# Designing a Nanobody Against the NusA N-Terminal Domain, Mutation by Mutation

The target is the N-terminal domain-containing protein of the bacterial transcription factor NusA.

Target sequence: MNIDMAALHAIEADKGITVDVVVETIKSALLTAYRHTEGHEPDARIDIDRKTGVVKVIARQTDADGNLLHEWDDTPEGFGRIAATTARQVILQRLRDAENEKTYGEFAAHEATSSPE

Starting nanobody, numbered sequentially along the chain: QVQLVESGGGLVRTGGSLRLSCAASGSTFRIVPHKWYRQAPGLQREWIATIHSSGTTKYASSVEGRFTGSRENEETVYLYLNNLEPEDTAVYYCEVIVEGDRERYWGQGTQVTVSS

This is the structural model for those sequences.
């Protein structure tokens, strides 16, 4: 399974949620999930293909001076399903947050206009 | 294209030792990690060791202290299995990820059977 990038872009156009922010949030959550797997590498990053939604874990090793020795695809088996589920959860949370801010802003505006008595 | 061949399995008694080898062939290799897995009948495949190109190694808690990995060269790694127990009985597999190719390569596996 891959992240549904088309759905994410459609939500950006419709609801004004920034795809870049969502993608970075998804990456952070996925890195946490990866670090709970046995055999994870301590120096790793999440790569998400913005066209296909394919998720990879890119592990790396550096020498004592910090120079890159190599990178490799360390993606755990079944991680695509985890990525798709995580993406859905992050999107839903962002939609809830956007609705809450809208409601709070409307309440605050009404409160300000009705206060003087 | 890469072909992996695991070998060195066999039947041993509890407390015995074996040396498994993983030999890769087929294409120009870049330095990559080799990983060892095993699969006992009716169970899911289990990660047991990683041998980095740098020579550093990592082990699953179930085998740490008993199994030792080493690298001969870019093509060949070994896994030394010591103090074997019946629960170590499994088909042992080697995996290589070739840099740039992004493909994962597996061997046919080698059977390890530990008798009590």
């Amino acid at each position: 399974m891959n992240i549904d990038m088309a759905a994410l872009h459609a939500i950006e156009a419709d609801k004004g949620i920034t795809v870049d922010v969502v993608v970075e949030t998804i990456k952070s959550a996925l890195l946490t999930a990866y670090r709970h797997t046995e055999g994870h590498e301590p120096d790793a990053r999440i790569d998400i293909d913005r066209k296909t939604g394919v998720v990879k874990v890119i592990a790396r090793q550096t020498d004592a001076d910090g120079n890159l020795l190599h990178e490799w695809d360390d993606t755990p088996e079944g991680f695509g399903r985890i990525a798709a589920t995580t993406a859905r959860q992050v999107i839903l949370q962002r939609l809830r947050d956007a609705e809450n801010e809208k409601t709070y802003g409307e309440f605050a505006a009404h409160e300000a206009t009705s206060s003087p008595e | 294209q890469v072909q992996l061949v695991e070998s060195g399995g066999g039947l041993v008694r509890t407390g015995g030792s074996l040396r498994l080898s993983c030999a890769a062939s087929g294409s120009t290799f870049r330095i990559v990690p080799h990983k060892w897995y095993r699969q006992a009948p009716g169970l899911q495949r289990e990660w047991i060791a990683t041998i980095h190109s740098s020579g550093t190694t990592k082990y699953a808690s179930s085998v740490e202290g008993r199994f030792t990995g080493s690298r001969e060269n870019e093509e060949t790694v070994y896994l030394y299995l010591n103090n074997l127990e019946p629960e170590d009985t499994a088909v042992y597999y080697c995996e290589v990820i070739v840099e740039g190719d992004r493909e994962r390569y597996w061997g046919q596996g080698t059977q390890v059977t530990v008798s009590s």

Every structure and every binding outcome described here is computed from models, and none has been tested at the bench.

## K58H/R102K

The first candidate changes Lys58 in CDR2 to histidine and Arg102 in CDR3 to lysine. The interface with the target after K58H/R102K is predicted to be about as stable as before, so the template stays as it was.

In the template, the Lys58 side chain hydrogen-bonds to the backbone of the target's Gly39 and His40 and forms a salt bridge with the target's Glu41. His58 keeps only loose contact with those three residues. Arg102 grazes the target's Ile58 and Asp73, and Lys102 has no lasting contact at all. Losing a salt bridge would normally look costly, so the contacts don't explain why the prediction holds level.

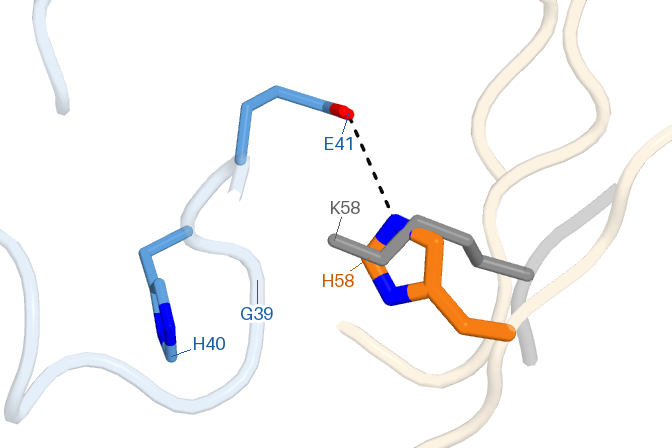
K58H in close-up, with the old side chain in gray, the new one in orange and the target's Gly39, His40 and Glu41 in blue. Here and below, any dashes link polar atoms that lie close in one sampled model; the text follows the consensus of the predictions, so the two can differ.

## P33M/R102W

Here Pro33 in CDR1 becomes methionine, and Arg102 in CDR3 becomes tryptophan. P33M/R102W is predicted to be binding-neutral, and the template is unchanged.

Met33 lies against the target's Trp72, just as Pro33 does. Trp102 does much more than the arginine it replaces, spreading over the target's Ile58, Glu71, Trp72 and Asp73. The binder's Arg30 and Glu99 also each pick up a hydrogen bond to the target's His70. Against that, the binder's His52 loses its hydrogen bond to the target's Glu41 and its contact with Trp72. The gains and losses may simply offset each other.

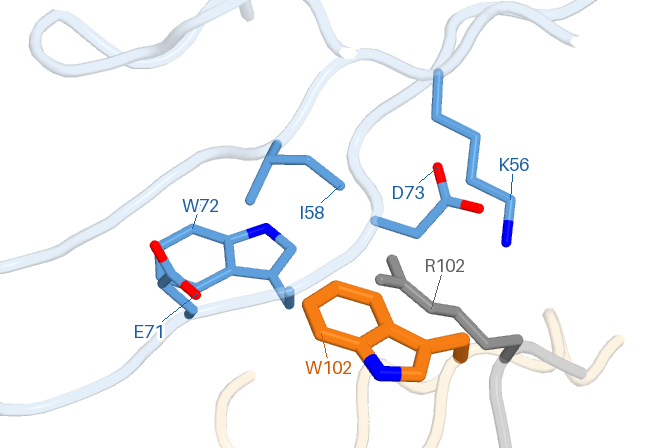
R102W in close-up, with the target's Lys56, Ile58, Glu71, Trp72 and Asp73.

## P33V/D101S

This candidate puts valine at position 33 in CDR1 and replaces Asp101 in CDR3 with serine. Carrying P33V/D101S, the binder is predicted to form a stronger interaction with the target than the template does. Both mutations are carried forward, and this candidate becomes the new template.

The contacts show little of the reason. Val33 rests against the target's Trp72 as proline did, and neither Asp101 nor Ser101 holds a steady contact. One possible factor is charge: the nearby target surface includes Glu71, Asp73 and Asp74, so removing a negative charge from CDR3 may ease repulsion. The two mutations arrive together, so neither can claim the gain.

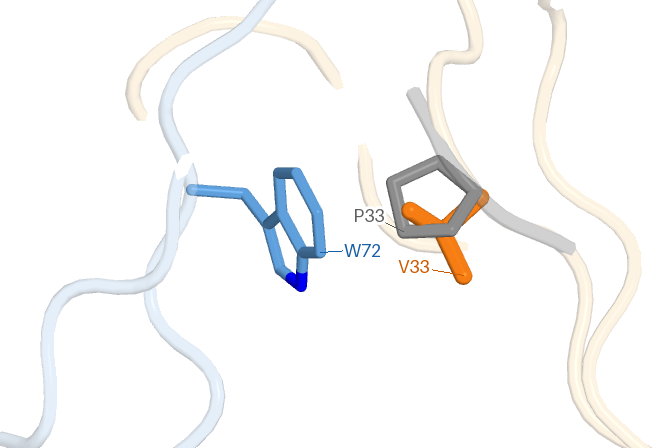
P33V in close-up, beside the target's Trp72.

## V32T/G100Y

Val32, next door in CDR1, becomes threonine, while Gly100 in CDR3 becomes tyrosine. The interface with the target after V32T/G100Y is plausibly less stable than before, according to the prediction, and the template stands.

Val32 sits against the target's His70, and Thr32 still does. Gly100 lightly touches the target's Glu71, a contact that Tyr100 doesn't keep. Threonine is close to valine in size but more polar, which may suit this aromatic neighbor less well. Tyrosine is far bulkier than glycine and gains no contact for its size. Either change could be responsible.

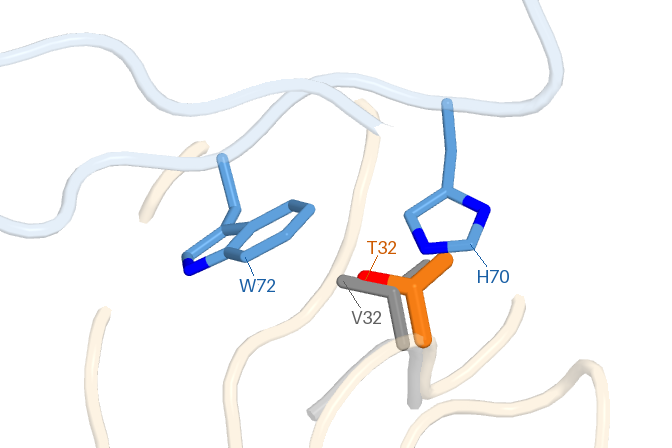
V32T in close-up, with the target's His70 and Trp72.

## V33F/S53P

Now Val33 in CDR1 is enlarged to phenylalanine, and Ser53 in CDR2 becomes proline. V33F/S53P is predicted to be a large loss for binding, so neither mutation is kept.

In the template, Val33 lies against the target's Trp72, and Ser53 hydrogen-bonds to the target's His70. For this candidate the model can't place the binder reliably, so its new contacts can't be read. What is certain is that proline's side chain has no hydroxyl and can't replace serine's hydrogen bond. Phenylalanine is also much larger than valine and may not fit the same space.

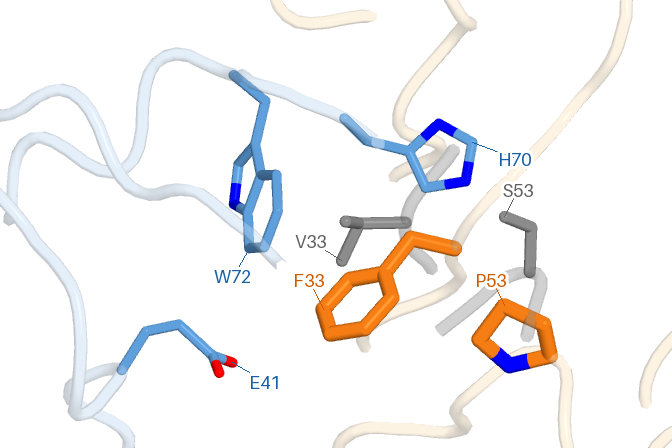
V33F and S53P in close-up, with the target's Glu41, His70 and Trp72.

## I97G/R102F

Both changes fall in CDR3: Ile97 is cut back to glycine, and Arg102 becomes phenylalanine. Carrying I97G/R102F, the binder forms an interaction with the target that is predicted to match that of the template, which remains in place.

Ile97 rests against the target's Trp72, and Gly97, with no side chain to offer, loses that contact. Arg102 touches the target's Asp73, whereas Phe102 reaches across Ile58, Glu71, Trp72 and Asp73. The new aromatic surface may make up for the missing isoleucine.

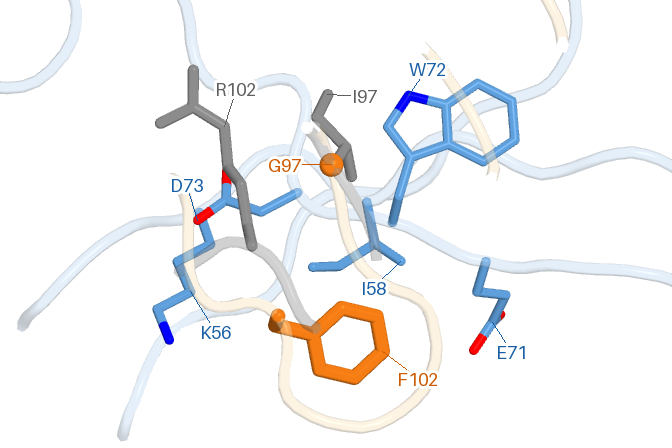
I97G and R102F in close-up, the old binder laid onto the new pose, with the target's Lys56, Ile58, Glu71, Trp72 and Asp73.

## K35I/I97F

Lys35 in CDR1 becomes isoleucine, and Ile97 in CDR3 becomes phenylalanine. The interface with the target after K35I/I97F is predicted to be far less stable than before. The template doesn't change.

Lys35 forms a salt bridge with the target's Asp74, and Ile97 lies against the target's Trp72. The model finds no trustworthy placement for the altered binder, so there are no new contacts to compare. Isoleucine carries no charge and can't pair with Asp74, which is a likely part of the cost. The larger side chain at 97 may contribute too.

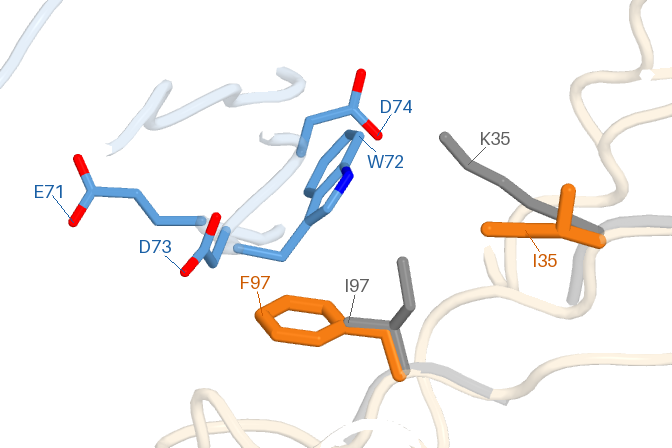
K35I and I97F in close-up, the variant laid onto the earlier design's pose, with the target's Glu71, Trp72, Asp73 and Asp74.

## V32F/I97Y

Two aliphatic residues turn aromatic here: Val32 in CDR1 becomes phenylalanine, and Ile97 in CDR3 becomes tyrosine. V32F/I97Y is a loss for binding in the prediction, and the template is retained.

On contacts alone, this is a surprise. Phe32 keeps valine's place against the target's His70 and adds Trp72, while Tyr97 stays against Trp72 as isoleucine did. Nothing visible is lost, so the contacts don't account for the result. Two larger side chains may be harder to accommodate around the same tryptophan, but that is only a guess.

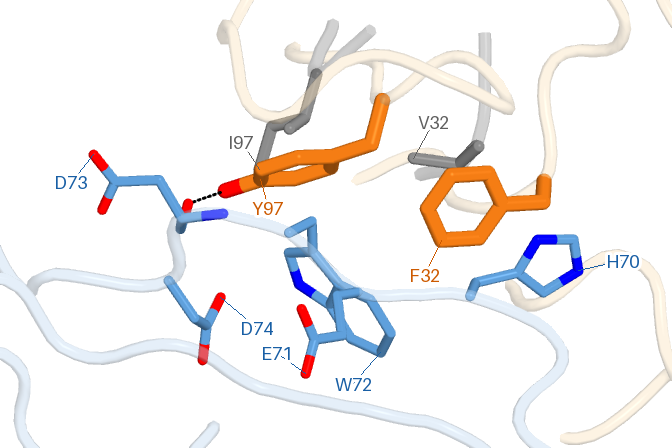
V32F and I97Y in close-up, with the target's His70, Glu71, Trp72, Asp73 and Asp74.

## S53V/V98S

Ser53 in CDR2 becomes valine, and Val98 in CDR3 becomes serine. Carrying S53V/V98S, the binder forms an interaction with the target that is predicted to be stronger than the template's. The pair is carried forward in a new template.

At position 53, a hydrogen bond to the target's His70 gives way to nonpolar contact with the same residue. Val98 has no steady partner, and Ser98 only brushes the target's Trp72. Elsewhere, the binder's His52 gains a hydrogen bond to the target's Gln61, and the backbone of Gly100 bonds with the backbone of the target's Glu71. Valine's hydrophobic surface may suit the flat histidine ring, but the share owed to each mutation is unknown.

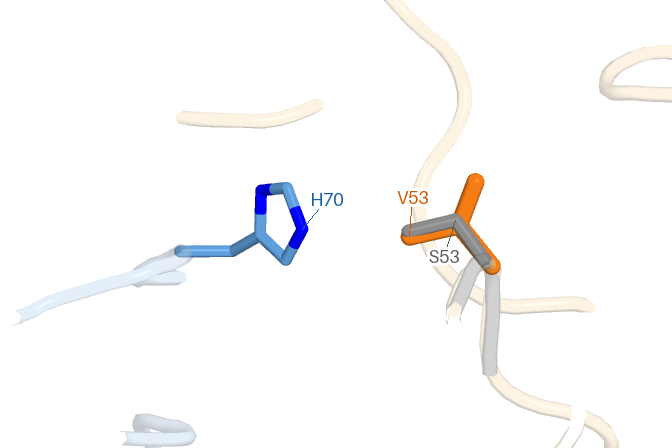
S53V in close-up, beside the target's His70.

## V33L/V53K

Val33 in CDR1 becomes leucine, and the recently introduced Val53 in CDR2 becomes lysine. The interface with the target after V33L/V53K is, by prediction, plausibly as stable as before. The template keeps both valines.

Leu33 holds its place against the target's Trp72. Lys53 has only slight contact with the target's His70, where Val53 sat firmly. The binder's His52 also loses its contacts with the target's Gln61, and Lys58 drops its hydrogen bond to the backbone of Gly39. These losses suggest a weaker interface, so the contacts leave the level result unexplained.

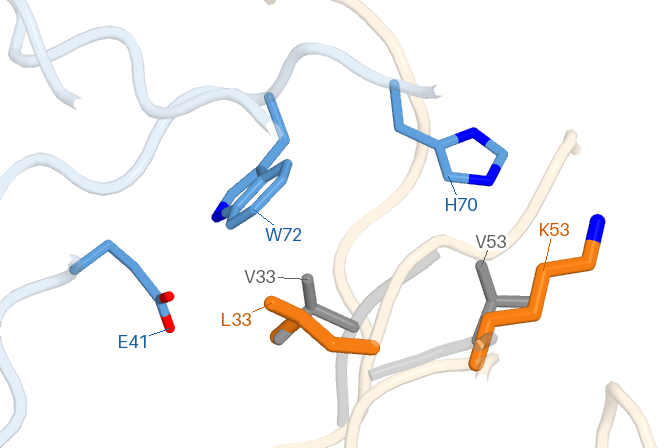
V33L and V53K in close-up, with the target's Glu41, His70 and Trp72.

## H52Y/I97G

His52 in CDR2 becomes tyrosine, and I97G returns in CDR3, this time without a change at 102. H52Y/I97G is predicted to be a loss for binding, and the template remains.

Tyr52 keeps the hydrogen bond to the target's Glu41 and the contact with Trp72, but gives up His52's contacts with the target's Gln61. Gly97 keeps only a trace of isoleucine's contact with Trp72. Losing that hydrophobic side chain, with no new aromatic nearby in CDR3 to compensate, is a plausible cause.

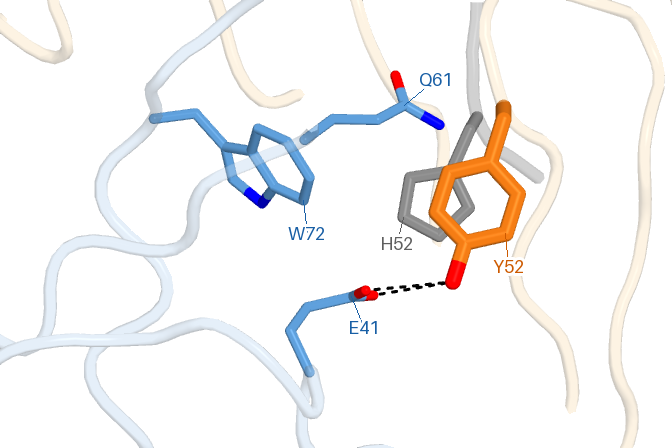
H52Y in close-up, with the target's Glu41, Gln61 and Trp72.

## H52Y/E99D

H52Y appears again in CDR2, now paired with Glu99 to aspartate in CDR3. Carrying H52Y/E99D, the binder is predicted to interact with the target about as strongly as the template, which is left unchanged.

Tyr52 makes the same contacts as in the previous candidate, again without Gln61. Glu99 only skims the target's Leu69, His70 and Glu71, but the shorter Asp99 hydrogen-bonds to His70 and to the backbone of Glu71. The binder's Ser101 also settles against Trp72. These additions may offset what is lost at Gln61. Tyrosine at 52 therefore looks tolerable, at least in this company.

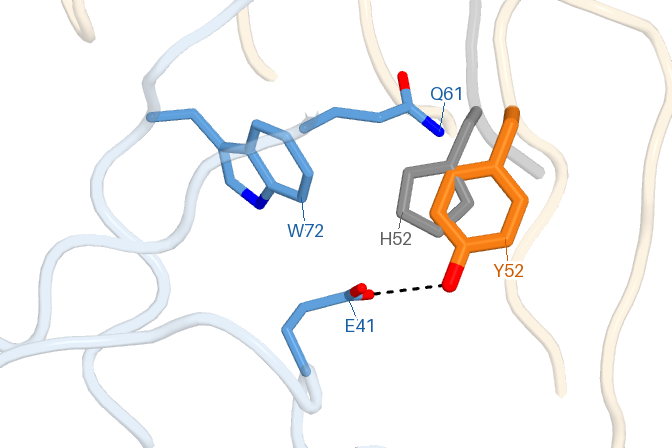
H52Y in close-up, here alongside E99D, with the target's Glu41, Gln61 and Trp72.

## V33A/E99D

Val33 in CDR1 shrinks to alanine, with E99D again in CDR3. The interface with the target after V33A/E99D is predicted to be much less stable than before, so the template holds.

Ala33 no longer makes steady contact with the target's Trp72. The binder's His52 also comes away from that tryptophan, and Lys58 loses its hydrogen bond to the backbone of Gly39. Asp99 still touches His70 and bonds to the backbone of Glu71. Since E99D is part of a level result alongside H52Y, suspicion falls on alanine, which is probably too small to reach Trp72. No candidate tests it alone.

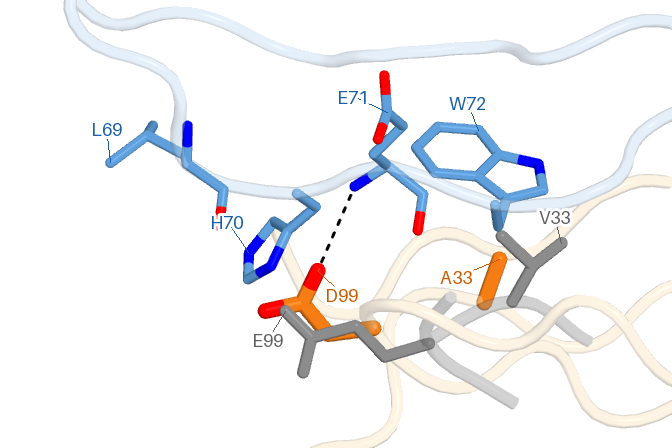
V33A and E99D in close-up, with the target's Leu69, His70, Glu71 and Trp72.

## S54T/E103G

Ser54 in CDR2 becomes threonine, and Glu103 in CDR3 becomes glycine. S54T/E103G is a gain for binding, as predicted, and both mutations enter the new template.

The contacts at 54 actually thin out: Ser54 hydrogen-bonds to the target's Gln61, while Thr54 only lightly meets Gln61 and His70. The binder's His52 trades its hydrogen bond to Gln61 for closer contact with Glu41. Position 103 has no steady contact in either version. As with D101S, removing a negative charge opposite an acidic target surface may help, though the contacts can't confirm it.

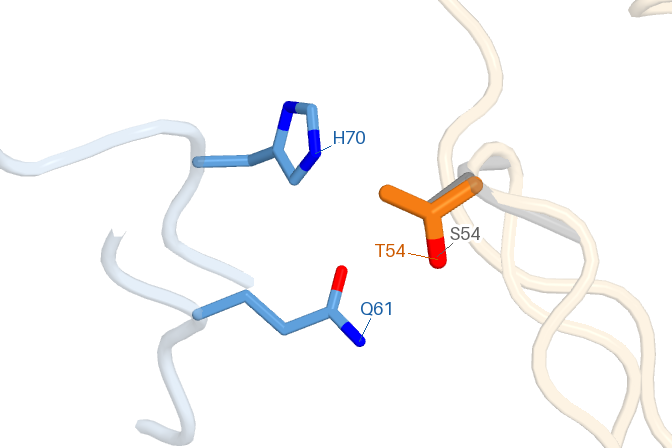
S54T in close-up, with the target's Gln61 and His70.

## V32Q/T54K

Val32 in CDR1 becomes glutamine, and Thr54 in CDR2 becomes lysine. Carrying V32Q/T54K, the binder forms an interaction with the target that is predicted to be far weaker than the template's. Neither mutation is adopted.

Gln32 stays against the target's His70 and Trp72 and even adds a hydrogen bond to His70. Lys54 has only slight contact with His70, and the binder's Arg30 loses its own hydrogen bond there. One lost bond and one gained don't explain so large a drop. Placing a polar side chain against two aromatic residues may be part of it.

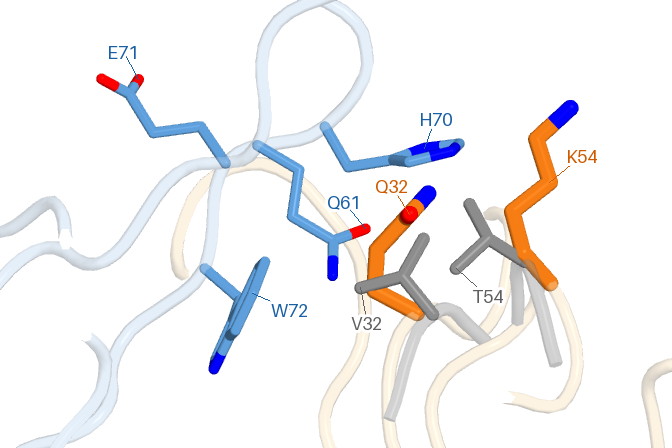
V32Q and T54K in close-up, with the target's Gln61, His70, Glu71 and Trp72.

## R30S/S101T

Arg30 in CDR1 becomes serine, and Ser101 in CDR3 becomes threonine. The interface with the target after R30S/S101T is predicted to be as stable as before, give or take, and the template is kept.

Ser30 is too short to replace Arg30's hydrogen bond to the target's His70. The binder's Glu99 takes over, bonding to His70 and to the backbone of Glu71, while the backbone of Gly100 pairs with that of Asp73. Thr101 makes only passing contacts, much like serine. The new bonds in CDR3 plausibly cover for the lost arginine.

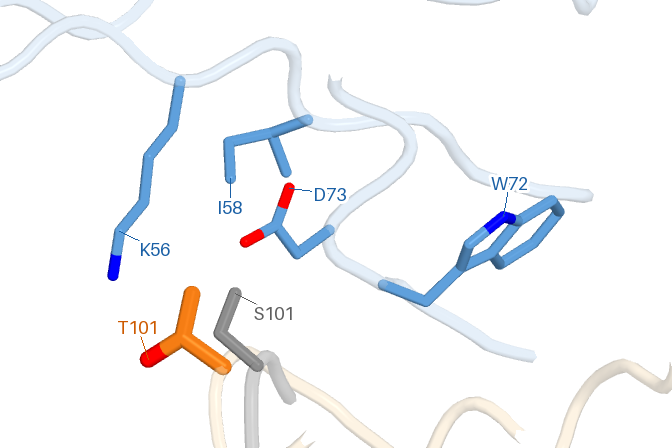
S101T in close-up, with the target's Lys56, Ile58, Trp72 and Asp73.

## H52S/S101F

His52 in CDR2 becomes serine, and Ser101 in CDR3 becomes phenylalanine. H52S/S101F is, in the model's estimate, a loss for binding, and the template is not replaced.

His52 bonds to the target's Glu41 and lies against Glu41, Gln61 and Trp72. The much smaller Ser52 has no steady contact with any of them. Phe101 gains a broad surface over Ile58, Glu71, Trp72 and Asp73, but Arg30 loses its hydrogen bond to His70. The new aromatic apparently doesn't repay what leaves with the histidine.

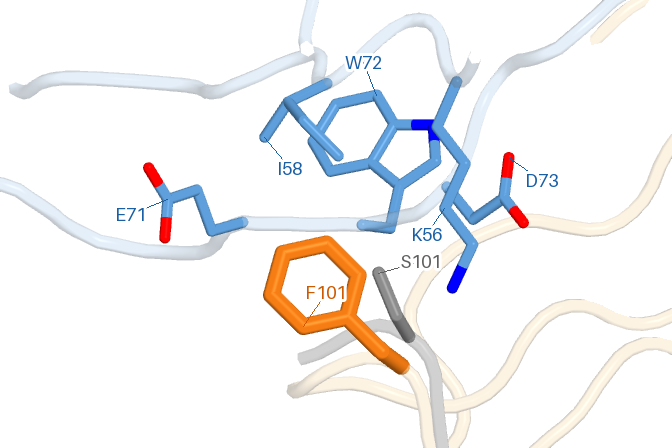
S101F in close-up, with the target's Lys56, Ile58, Glu71, Trp72 and Asp73.

## The overall best

The best design is the template that emerged with S54T/E103G. It combines P33V, S53V, S54T, V98S, D101S and E103G, and is predicted to bind far more strongly than the starting nanobody.

Final nanobody: QVQLVESGGGLVRTGGSLRLSCAASGSTFRIVVHKWYRQAPGLQREWIATIHVTGTTKYASSVEGRFTGSRENEETVYLYLNNLEPEDTAVYYCEVISEGSRGRYWGQGTQVTVSS

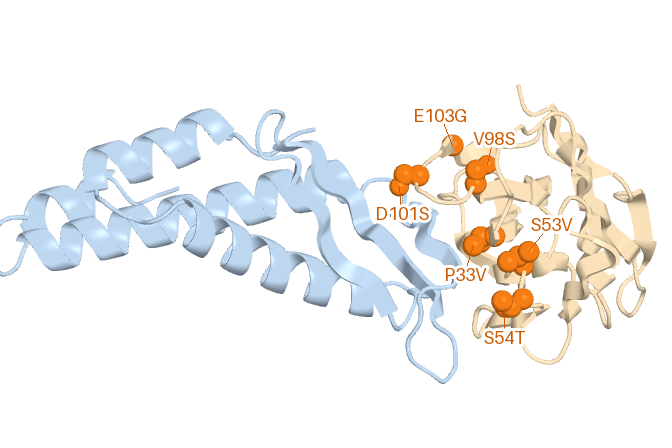
The whole final complex, with the target in pale blue, the binder in pale orange and the side chains that differ from the start shown as orange spheres.

## What this target wants from a binder

The predictions favor a binder that surrounds the target's Trp72 and His70 with fitted hydrophobic side chains and meets the acidic residues around them with positive charge.

Position 33 needs a mid-sized hydrophobic residue against Trp72. Valine is in the best design and leucine holds level in company, while alanine and phenylalanine both appear in large predicted losses. Position 32 favors valine: threonine, phenylalanine and glutamine all come with losses, though never alone. Isoleucine is the safest choice at 97, since glycine holds level only alongside a new aromatic at 102. At 53, valine against His70 belongs to a winning pair, and proline is best avoided.

Position 52 wants a side chain that reaches both Glu41 and Trp72. Histidine does, tyrosine can, and serine appears too small.

For charge, the model pairs Lys35 with Asp74, Arg104 with Asp73 and Lys58 with Glu41. Keeping Lys35 is prudent, although its one replacement came with a second change. Arg104 was never varied, and Lys58 may be less critical than its contacts suggest. Acidic residues at 101 and 103 are worth avoiding, as both gains that removed one fit the idea of less repulsion, without proving it.

Finally, more contact is not always better. Large aromatics at 32, 97, 101 and 102 often touch more of the target, yet none appears in a candidate predicted to beat its template.